# Substitutions in a minibinder against ribosomal protein L29

The target is 50S ribosomal protein L29 from a Terriglobia bacterium.

Target sequence: MPKRHRHPLTKHLRIIRQSLTAIDRSLGRVVALTNRAVRGASADRGPQKRKLKLSPKRRAELKLQGQYMGYVRRLKPRQKAQVKALRMEKGVRAAIEIARRMAKA

Starting binder: MSEEEKEELYDELDREMQRVKRQYKAHNEEVSAFAEEVEESGEETDEVRELFRRVDRLDDKVMVVMSAGNRGLDLLANS

Predicted starting complex, target first:
């Protein structure tokens, strides 16, 4: 392919860089609001002991997240994009199944 | 924290999390198109590789932060 023309990837690079920055900014706001929620809940209950416990549901959630990340990190960028779209549409369990098959190939 | 303050914080957190979801969806569509073009061209420059590393780091951060945000919503709803 000739390289004398404007590189077609330049527009994608610019848009993706912009979205990375915008999302990181929004995530910062989510963190700040989450911290306020946690502080507010503790203050409202007064001097009560907070026992941090992993419920069966939370333990299961963490296991699924670990499985997902384990398969996804091995995938090529296009495969990652496909799996991420599936996770958003059909959930993490469906995404793990597809990611596992892709990682074996 | 008053019930009014909790409701306002809940709405604000939920609103920001919905914004992240919309932004992330559009971002992933753009990354998908980009990844396809890179694969077809075979052009793996240092710039492209670094961009994918940044994308991967964001993916990890989105997962962690949004999980914590959901727990924040649960705390506000149940307190």
């Amino acid at each position: 392919m000739p390289k004398r023309h404007r590189h077609p990837l330049t527009k994608h690079l610019r848009i993706i860089r912009q979205s990375l920055t915008a999302i990181d900014r929004s995530l910062g706001r989510v963190v700040a609001l989450t911290n306020r929620a946690v502080r507010g809940a503790s203050a409202d209950r007064g001097p009560q002991k907070r026992k941090l416990k992993l419920s069966p549901k939370r333990r299961a959630e963490l296991k699924l997240q670990g499985q997902y990340m384990g398969y996804v990190r091995r995938l090529k960028p296009r495969q990652k994009a496909q799996v991420k779209a599936l996770r958003m549409e059909k959930g993490v369990r469906a995404a793990i199944e597809i990611a596992r098959r892709m990682a074996k190939a | 924290m008053s019930e009014e303050e909790k409701e306002e914080l809940y709405d604000e957190l939920d609103r920001e999390m919905q914004r992240v979801k919309r932004q992330y969806k559009a971002h992933n569509e753009e990354v998908s198109a980009f990844a396809e073009e890179v694969e077809e061209s075979g052009e793996e420059t240092d710039e492209v590789r670094e961009l994918f590393r940044r994308v991967d780091r964001l993916d990890d951060k989105v997962m962690v932060v949004m999980s914590a945000g959901n727990r924040g919503l649960d705390l506000l709803a149940n307190s």

All structures and binding effects here are computed predictions, not measurements.

## Trial 1: p.Leu13Trp/p.Val38Ile

Q: On binder helix 1, Leu13 rests against target Val30 and Leu33, while Val38 grazes target Leu9. If p.Leu13Trp/p.Val38Ile were the only difference from the starting design, our initial reference, would predicted binding remain the same?

A: No, it is predicted to decrease, so the reference stays. Trp13 hydrogen-bonds to target Thr34 but loses Val30. Its large ring may fit poorly here, although the two substitutions are not tested separately.

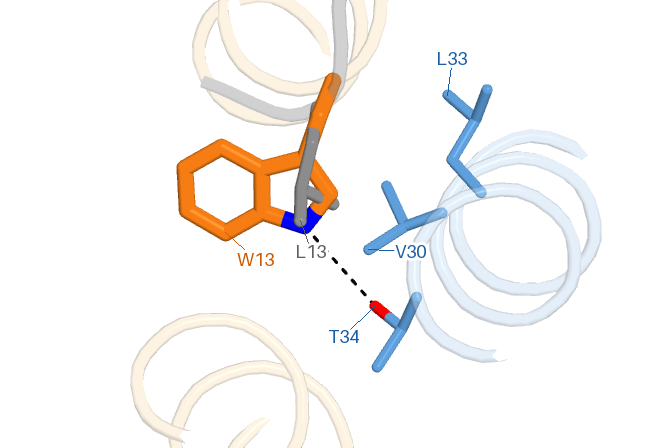
Binder p.Leu13Trp, with the old side chain gray, the new one orange, and target Val30, Leu33 and Thr34 blue. These views use one predicted model apiece and draw its polar contacts as dashes; the discussion ignores those that don't recur across predictions.

## Trial 2: p.Phe34Trp/p.Ala35Trp

Q: Binder Phe34 covers target Leu9, His12, Leu13 and Ile16, and its neighbor Ala35 meets target Pro77 and Arg78. Is the p.Phe34Trp/p.Ala35Trp variant a stronger predicted binder than the reference?

A: No, it is computed to be equivalent and is set aside. Trp34 loses target Leu9, and Trp35 only brushes Arg78, so the added bulk apparently buys no useful packing.

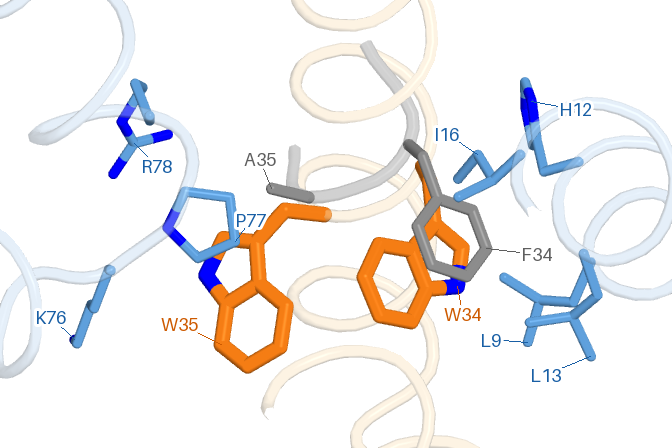
Binder p.Phe34Trp/p.Ala35Trp beside target Leu9, His12, Leu13, Ile16, Pro77 and Arg78.

## Trial 3: p.Gln23Arg/p.Glu39Phe

Q: Binder Gln23 touches target Ile23 and hydrogen-bonds to Ser26, while binder Glu39 forms a salt bridge with target Arg78. Could p.Gln23Arg/p.Glu39Phe give a tighter modelled hold?

A: No, the predicted hold stays similar, and neither is kept. Arg23 adds a hydrogen bond to the backbone of target Ala22 but brings positive charge near Arg29. Phe39 trades the salt bridge for packing. Gains and losses may cancel.

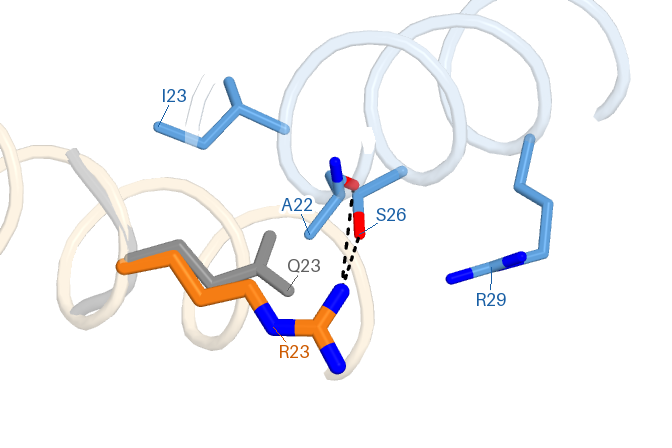
Binder p.Gln23Arg with target Ala22, Ile23, Ser26 and Arg29.

## Trial 4: p.Val38Ala/p.Leu51Val

Q: Binder Val38 hardly reaches target Leu9, while Leu51, on binder helix 2, lies against target Leu13 and Ile16. Could p.Val38Ala/p.Leu51Val cost some predicted grip?

A: No, the modelled grip stays as before, as does the reference. Ala38 remains peripheral, and Val51 keeps target Leu13 while losing Ile16, which suggests that some trimming is tolerated here.

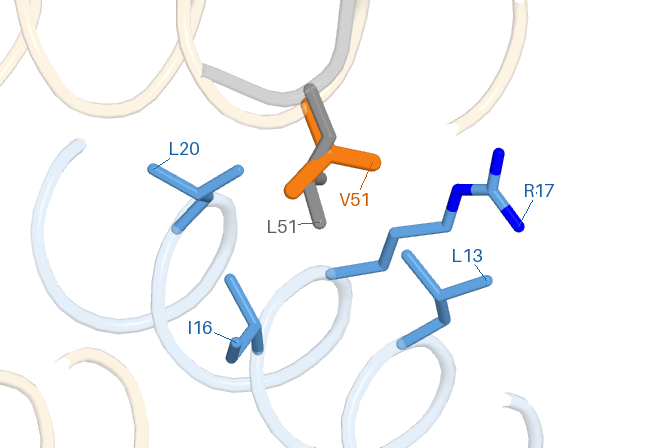
Binder p.Leu51Val near target Leu13, Ile16, Arg17 and Leu20.

## Trial 5: p.Phe34Leu/p.Met63Asp

Q: Binder Phe34 sits on the target patch from Leu9 to Ile16, and binder Met63 contacts target Gln65, Tyr68 and Met69. With only p.Phe34Leu/p.Met63Asp changed, would computed binding remain the same?

A: Yes, it is expected to stay about level, and the pair is dropped. Leu34 preserves the same contacts, so an aromatic ring seems unnecessary. Asp63 gives up the packing but forms a salt bridge with target Arg87, perhaps in compensation.

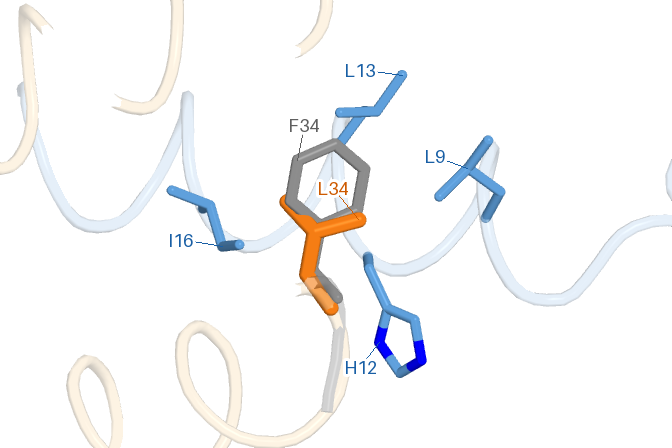
Binder p.Phe34Leu with target Leu9, His12, Leu13 and Ile16.

## Trial 6: p.Glu16Gln/p.Leu51Phe

Q: Binder Glu16 forms a salt bridge with target Arg29 and touches Leu33, while binder Leu51 meets target Leu13 and Ile16. Is p.Glu16Gln/p.Leu51Phe expected to bind more strongly than the reference?

A: No, it is predicted to be weaker and is discarded. Phe51 keeps the same partners, but Gln16 replaces the salt bridge with a hydrogen bond, and binder Glu12 loses its bridge to target Arg36. Reduced charge pairing is a plausible cause.

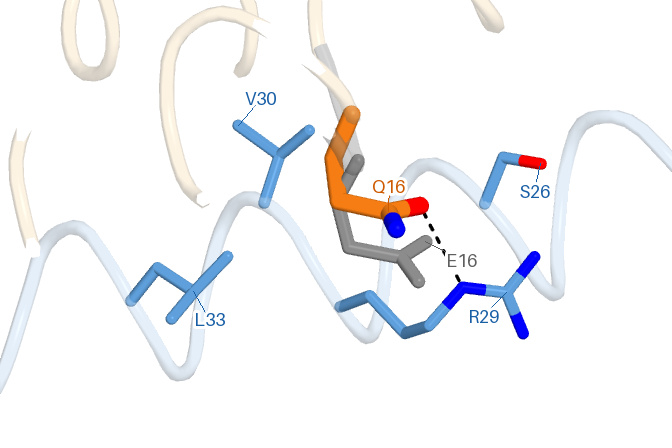
Binder p.Glu16Gln beside target Ser26, Arg29, Val30 and Leu33.

## Trial 7: p.Glu37Val/p.Leu58Arg

Q: Binder Glu37 touches target Leu9 and hydrogen-bonds to His12, and binder Leu58 nestles against target Leu20 and Ile23. Could p.Glu37Val/p.Leu58Arg tighten the predicted hold?

A: No, the modelled hold is looser, so the reference stands. Val37 cannot make the hydrogen bond. Arg58 gains a salt bridge with target Asp24 but places a charge beside hydrophobic residues. Either substitution could be responsible.

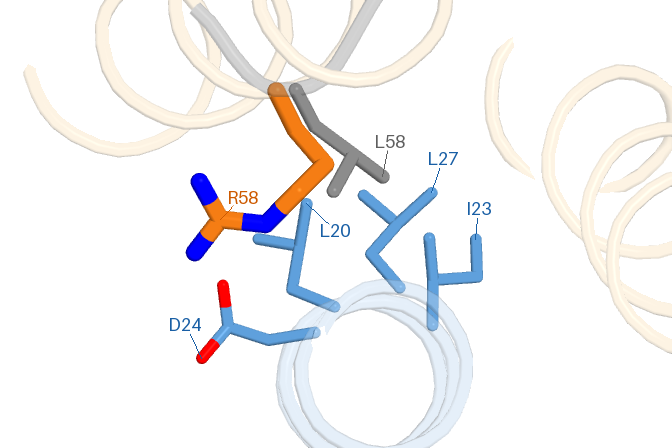
Binder p.Leu58Arg with target Leu20, Ile23, Asp24 and Leu27.

## Trial 8: p.Arg19His/p.Phe34His

Q: Binder Arg19 lies near the similarly charged target Arg29, and binder Phe34 contacts target Leu9, His12, Leu13 and Ile16. Could p.Arg19His/p.Phe34His loosen the computed grip?

A: No, the predicted grip is much the same, and neither is adopted. His19 removes the close pairing of positive charges, and His34 retains the phenylalanine's partners. The repulsion may have been a minor burden.

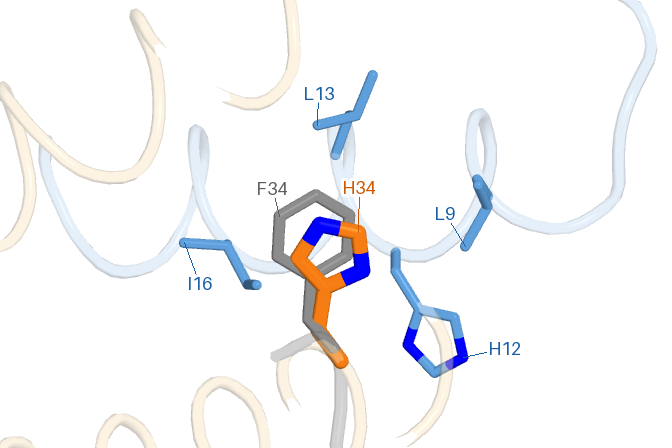
Binder p.Phe34His near target Leu9, His12, Leu13 and Ile16.

## Trial 9: p.Val31Met/p.Lys61His

Q: Binder Val31 touches target Ile16, while binder Lys61 forms a salt bridge with target Asp24 and leans on Leu27. If p.Val31Met/p.Lys61His were the only change, would predicted binding hold steady?

A: No, it is computed to fall, and the pair is left behind. Both residues keep their packing partners, but His61 lacks the salt bridge, and binder Asn28 loses its hydrogen bond to target Lys84. These polar losses may matter in combination.

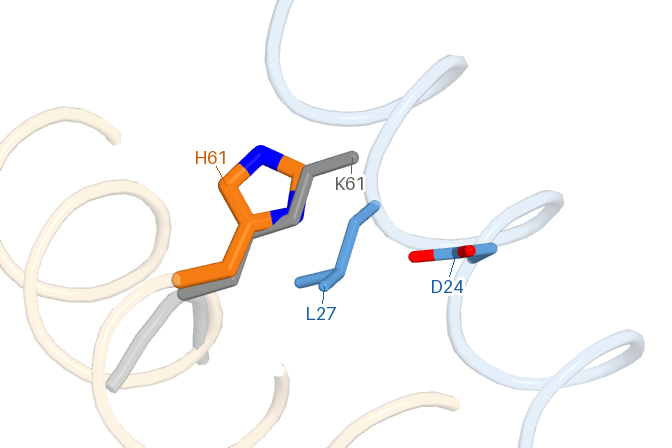
Binder p.Lys61His with target Asp24 and Leu27.

## Trial 10: p.Leu9Trp/p.Val31Phe

Q: Binder Leu9 lies along target Leu33, Arg36 and Ala37, and binder Val31 meets target Ile16. Does p.Leu9Trp/p.Val31Phe make a stronger predicted binder?

A: No, it is modelled as equivalent, leaving the reference unchanged. Trp9 loses target Leu33, while Phe31 leaves target Ile16 for Pro77, Ala81 and Lys84. The rings seem to relocate contact without improving it.

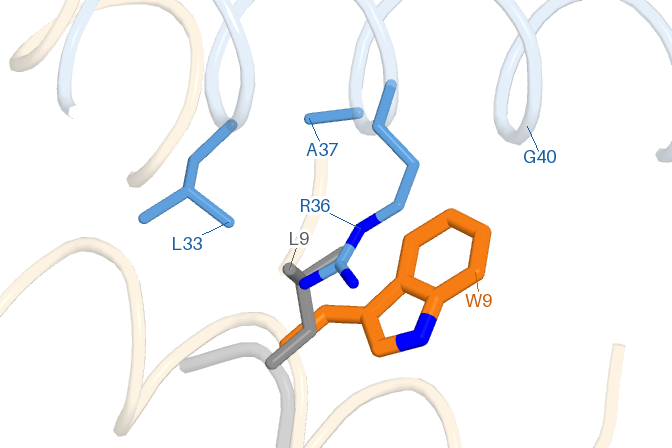
Binder p.Leu9Trp beside target Leu33, Arg36, Ala37 and Gly40.

## Trial 11: p.His27Phe/p.Glu37Met

Q: Binder His27 hydrogen-bonds to target Ser19 and touches Leu20 and Ile23. Binder Glu37 bonds to target His12 beside Leu9. Could p.His27Phe/p.Glu37Met give a firmer modelled hold?

A: No, the predicted hold loosens, and neither is retained. Phe27 adds contact with target Ile16, and Met37 with target Pro8, but both hydrogen bonds disappear. Extra nonpolar contact apparently fails to replace them.

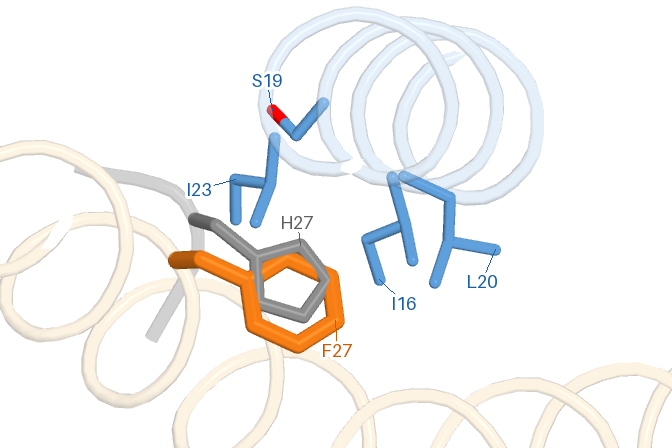
Binder p.His27Phe with target Ile16, Ser19, Leu20 and Ile23.

## Trial 12: p.Asp60Ile/p.Val65Leu

Q: On binder helix 2, Asp60 only skims target Met69, while Val65 contacts target Leu27, Val30 and Val31. Could p.Asp60Ile/p.Val65Leu cost the binder some predicted grip?

A: No, the computed grip tightens, and this variant becomes the reference. Ile60 settles against target Met69, plausibly because a hydrophobic side chain suits methionine better than a carboxylate does. Leu65 keeps target Leu27 and Val31, and binder Met66 takes over contact with Leu27 from binder Lys61 and Val62. The gain belongs to the pair, since neither substitution is tried alone.

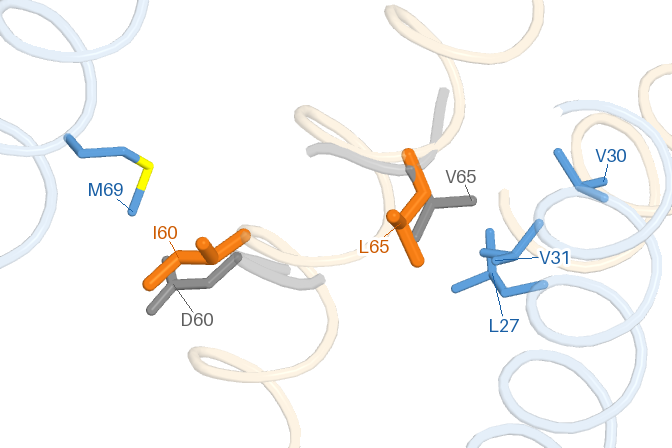
Binder p.Asp60Ile/p.Val65Leu with target Leu27, Val30, Val31 and Met69.

## Trial 13: p.Met63Ile/p.Ala68Gly

Q: Binder Met63 now touches target Gln65, Met69 and Arg87, and binder Ala68 just reaches target Thr34. With p.Met63Ile/p.Ala68Gly as the only difference, would modelled binding remain the same?

A: Yes, it is predicted to stay about the same, so the pair is not kept. Ile63 holds those partners and adds target Tyr68, while Gly68 remains marginal. Isoleucine seems an adequate stand-in for methionine.

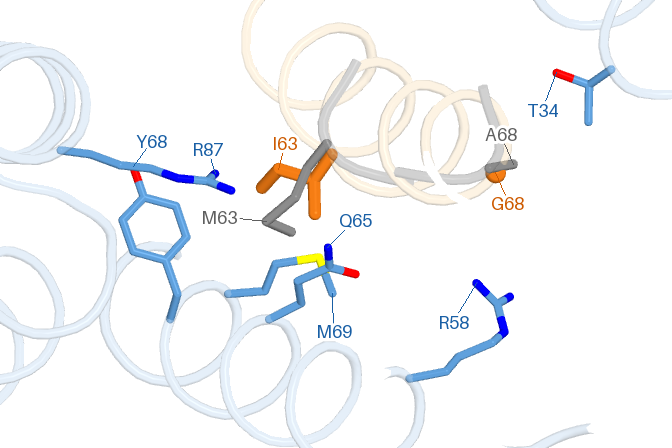
Binder p.Met63Ile/p.Ala68Gly near target Thr34, Gln65, Tyr68, Met69 and Arg87.

## Trial 14: p.Leu9Phe/p.Lys61Gln

Q: Binder Leu9 contacts target Leu33, Arg36 and Ala37, and binder Lys61 pairs with target Asp24. Is p.Leu9Phe/p.Lys61Gln a stronger computed binder than the reference?

A: No, it is predicted to be equivalent and goes no further. Phe9 loses target Ala37, and Gln61 gives up the salt bridge. That bridge appears dispensable here, so its loss alone may not explain trial 9.

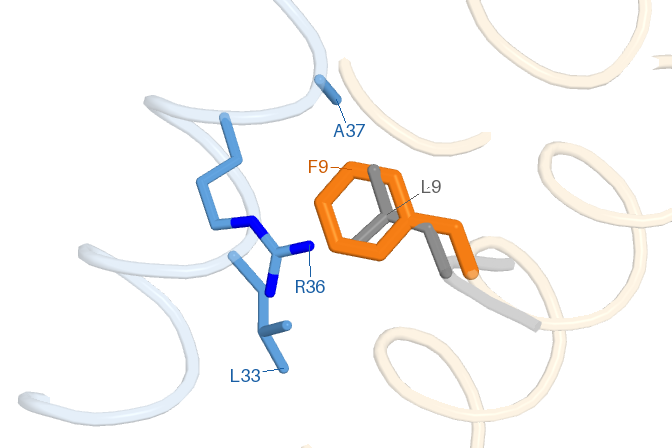
Binder p.Leu9Phe with target Leu33, Arg36 and Ala37.

## Trial 15: p.Glu39Asp/p.Leu58Ile

Q: Binder Glu39 forms a salt bridge with target Arg78, and binder Leu58 rests on target Leu20 and Ile23. Could p.Glu39Asp/p.Leu58Ile tighten the expected hold?

A: No, the modelled hold stays similar, and the reference remains. Asp39 preserves the bridge, and Ile58 keeps both partners while reaching target Asp24. Conserving charge and hydrophobic character probably explains the level result.

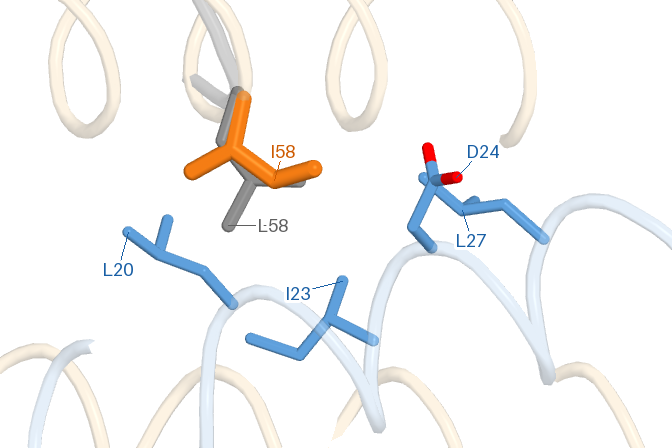
Binder p.Leu58Ile beside target Leu20, Ile23, Asp24 and Leu27.

## Trial 16: p.Tyr24Phe/p.Phe34Met

Q: On binder helix 1, Tyr24 makes only glancing contact with target Ile23 and Lys84, while Phe34 covers target Leu9, His12, Leu13 and Ile16. Could p.Tyr24Phe/p.Phe34Met weaken the predicted grip?

A: No, the modelled grip tightens, and both substitutions join the reference. Phe24 fits against target Ile23, Lys84 and Met88, and Met34 keeps the existing partners. Binder Asn28 moves its hydrogen bond from target Lys84 to the backbone of Ala81. Removing the hydroxyl may let the ring at 24 sit more snugly, though flexible Met34 could also contribute.

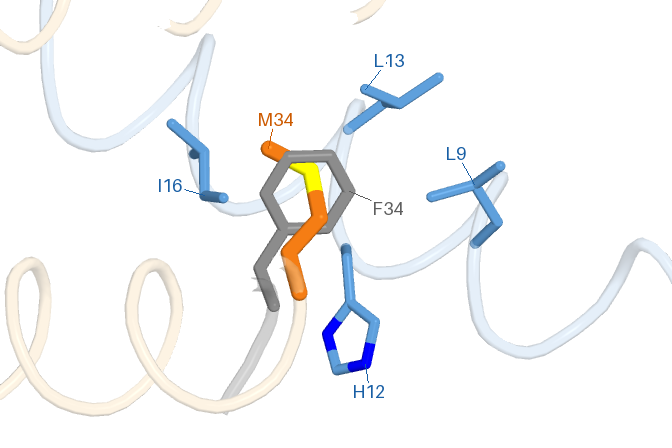
Binder p.Phe34Met with target Leu9, His12, Leu13 and Ile16.

## Trial 17: p.Leu51Phe/p.Arg54Trp

Q: Binder Leu51 meets target Leu13 and Ile16, while binder Arg54 touches target Leu20 near the positive Arg17. If only p.Leu51Phe/p.Arg54Trp were added, would predicted binding stay the same?

A: Yes, it is computed to be about equal, and neither is taken forward. Both rings contact target Arg17 and the like-charge pairing disappears, but binder Met34 loses target Leu9, possibly offsetting this. Tolerance of Phe51 here hints that Gln16 is the liability in trial 6.

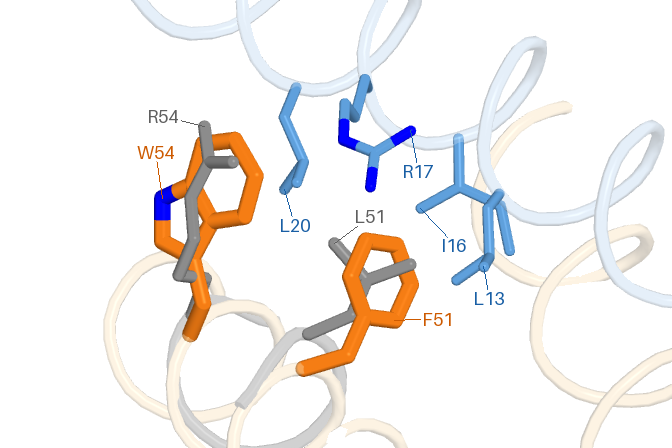
Binder p.Leu51Phe/p.Arg54Trp near target Leu13, Ile16, Arg17 and Leu20.

## Trial 18: p.Glu36Met/p.Met63Tyr

Q: Binder Glu36 forms a salt bridge with target Arg78, and binder Met63 sits among target Gln65, Tyr68, Met69 and Arg87. Is p.Glu36Met/p.Met63Tyr a stronger predicted binder than the reference?

A: No, it is predicted to be far weaker and is rejected. Met36 loses the bridge, Tyr63 loses target Tyr68 and Met69, and binder Phe24 parts from target Ile23 and Lys84. Trial 5 tolerates losing both that bridge and the packing at 63, so the bulky tyrosine may instead disturb the wider fit. The cause is not isolated.

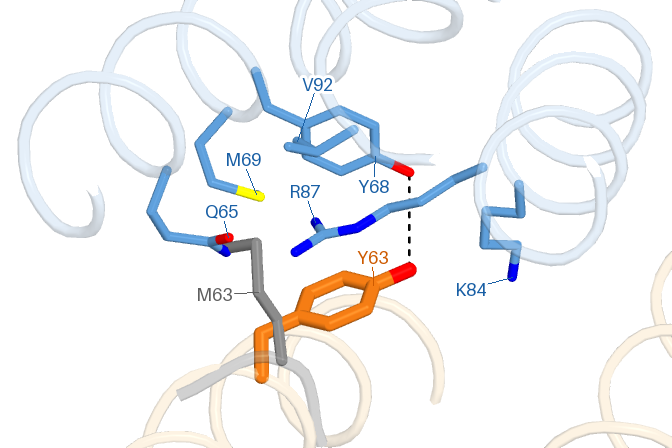
Binder p.Met63Tyr with target Gln65, Tyr68, Met69, Lys84, Arg87 and Val92.

## The design with p.Tyr24Phe/p.Phe34Met/p.Asp60Ile/p.Val65Leu

The best design overall combines trials 12 and 16. It is predicted to bind far better than the start, and its interface is modelled with confidence.

Final binder: MSEEEKEELYDELDREMQRVKRQFKAHNEEVSAMAEEVEESGEETDEVRELFRRVDRLDIKVMVLMSAGNRGLDLLANS

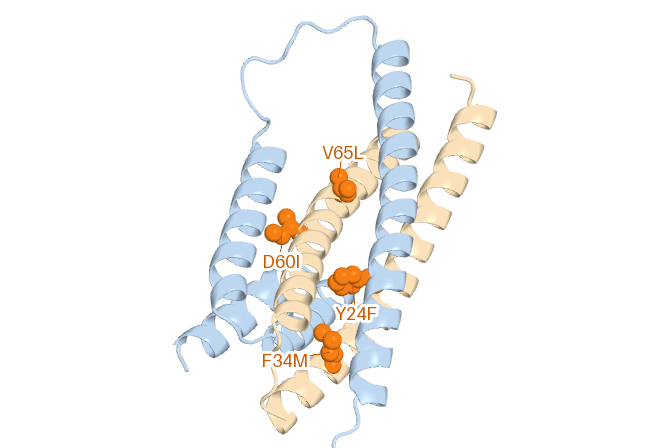
The whole final complex, with the target pale blue, the binder pale orange and side chains that differ from the start as orange spheres.

## What this target wants from a binder

The predictions favor hydrophobic side chains along both binder helices. Phe24 against target Ile23 and Met88 helps together with Met34 on the patch around target Leu13. Ile60 against target Met69 helps together with Leu65 on target Leu27 and Val31. Binder leucines 9, 13, 51 and 58 extend this surface, and none of the variants that enlarge them brings a predicted gain.

The predictions also favor keeping polar partners, notably binder His27 for target Ser19 and acidic Glu16 for target Arg29. Both variants replacing binder Glu37 fare worse, although each carries another substitution and Glu37 makes no clear contact in the final model. Binder position 34 accepts varied side chains, and variants that relieve like charges at 19 or 54 show no predicted benefit.

On the evidence of paired substitutions, the models disfavor tryptophan at binder position 13, arginine at 58, methionine at 31 with histidine at 61, and trading the hydrogen bonds at 27 and 37 for nonpolar contact. They most strongly disfavor tyrosine at 63 combined with methionine at 36.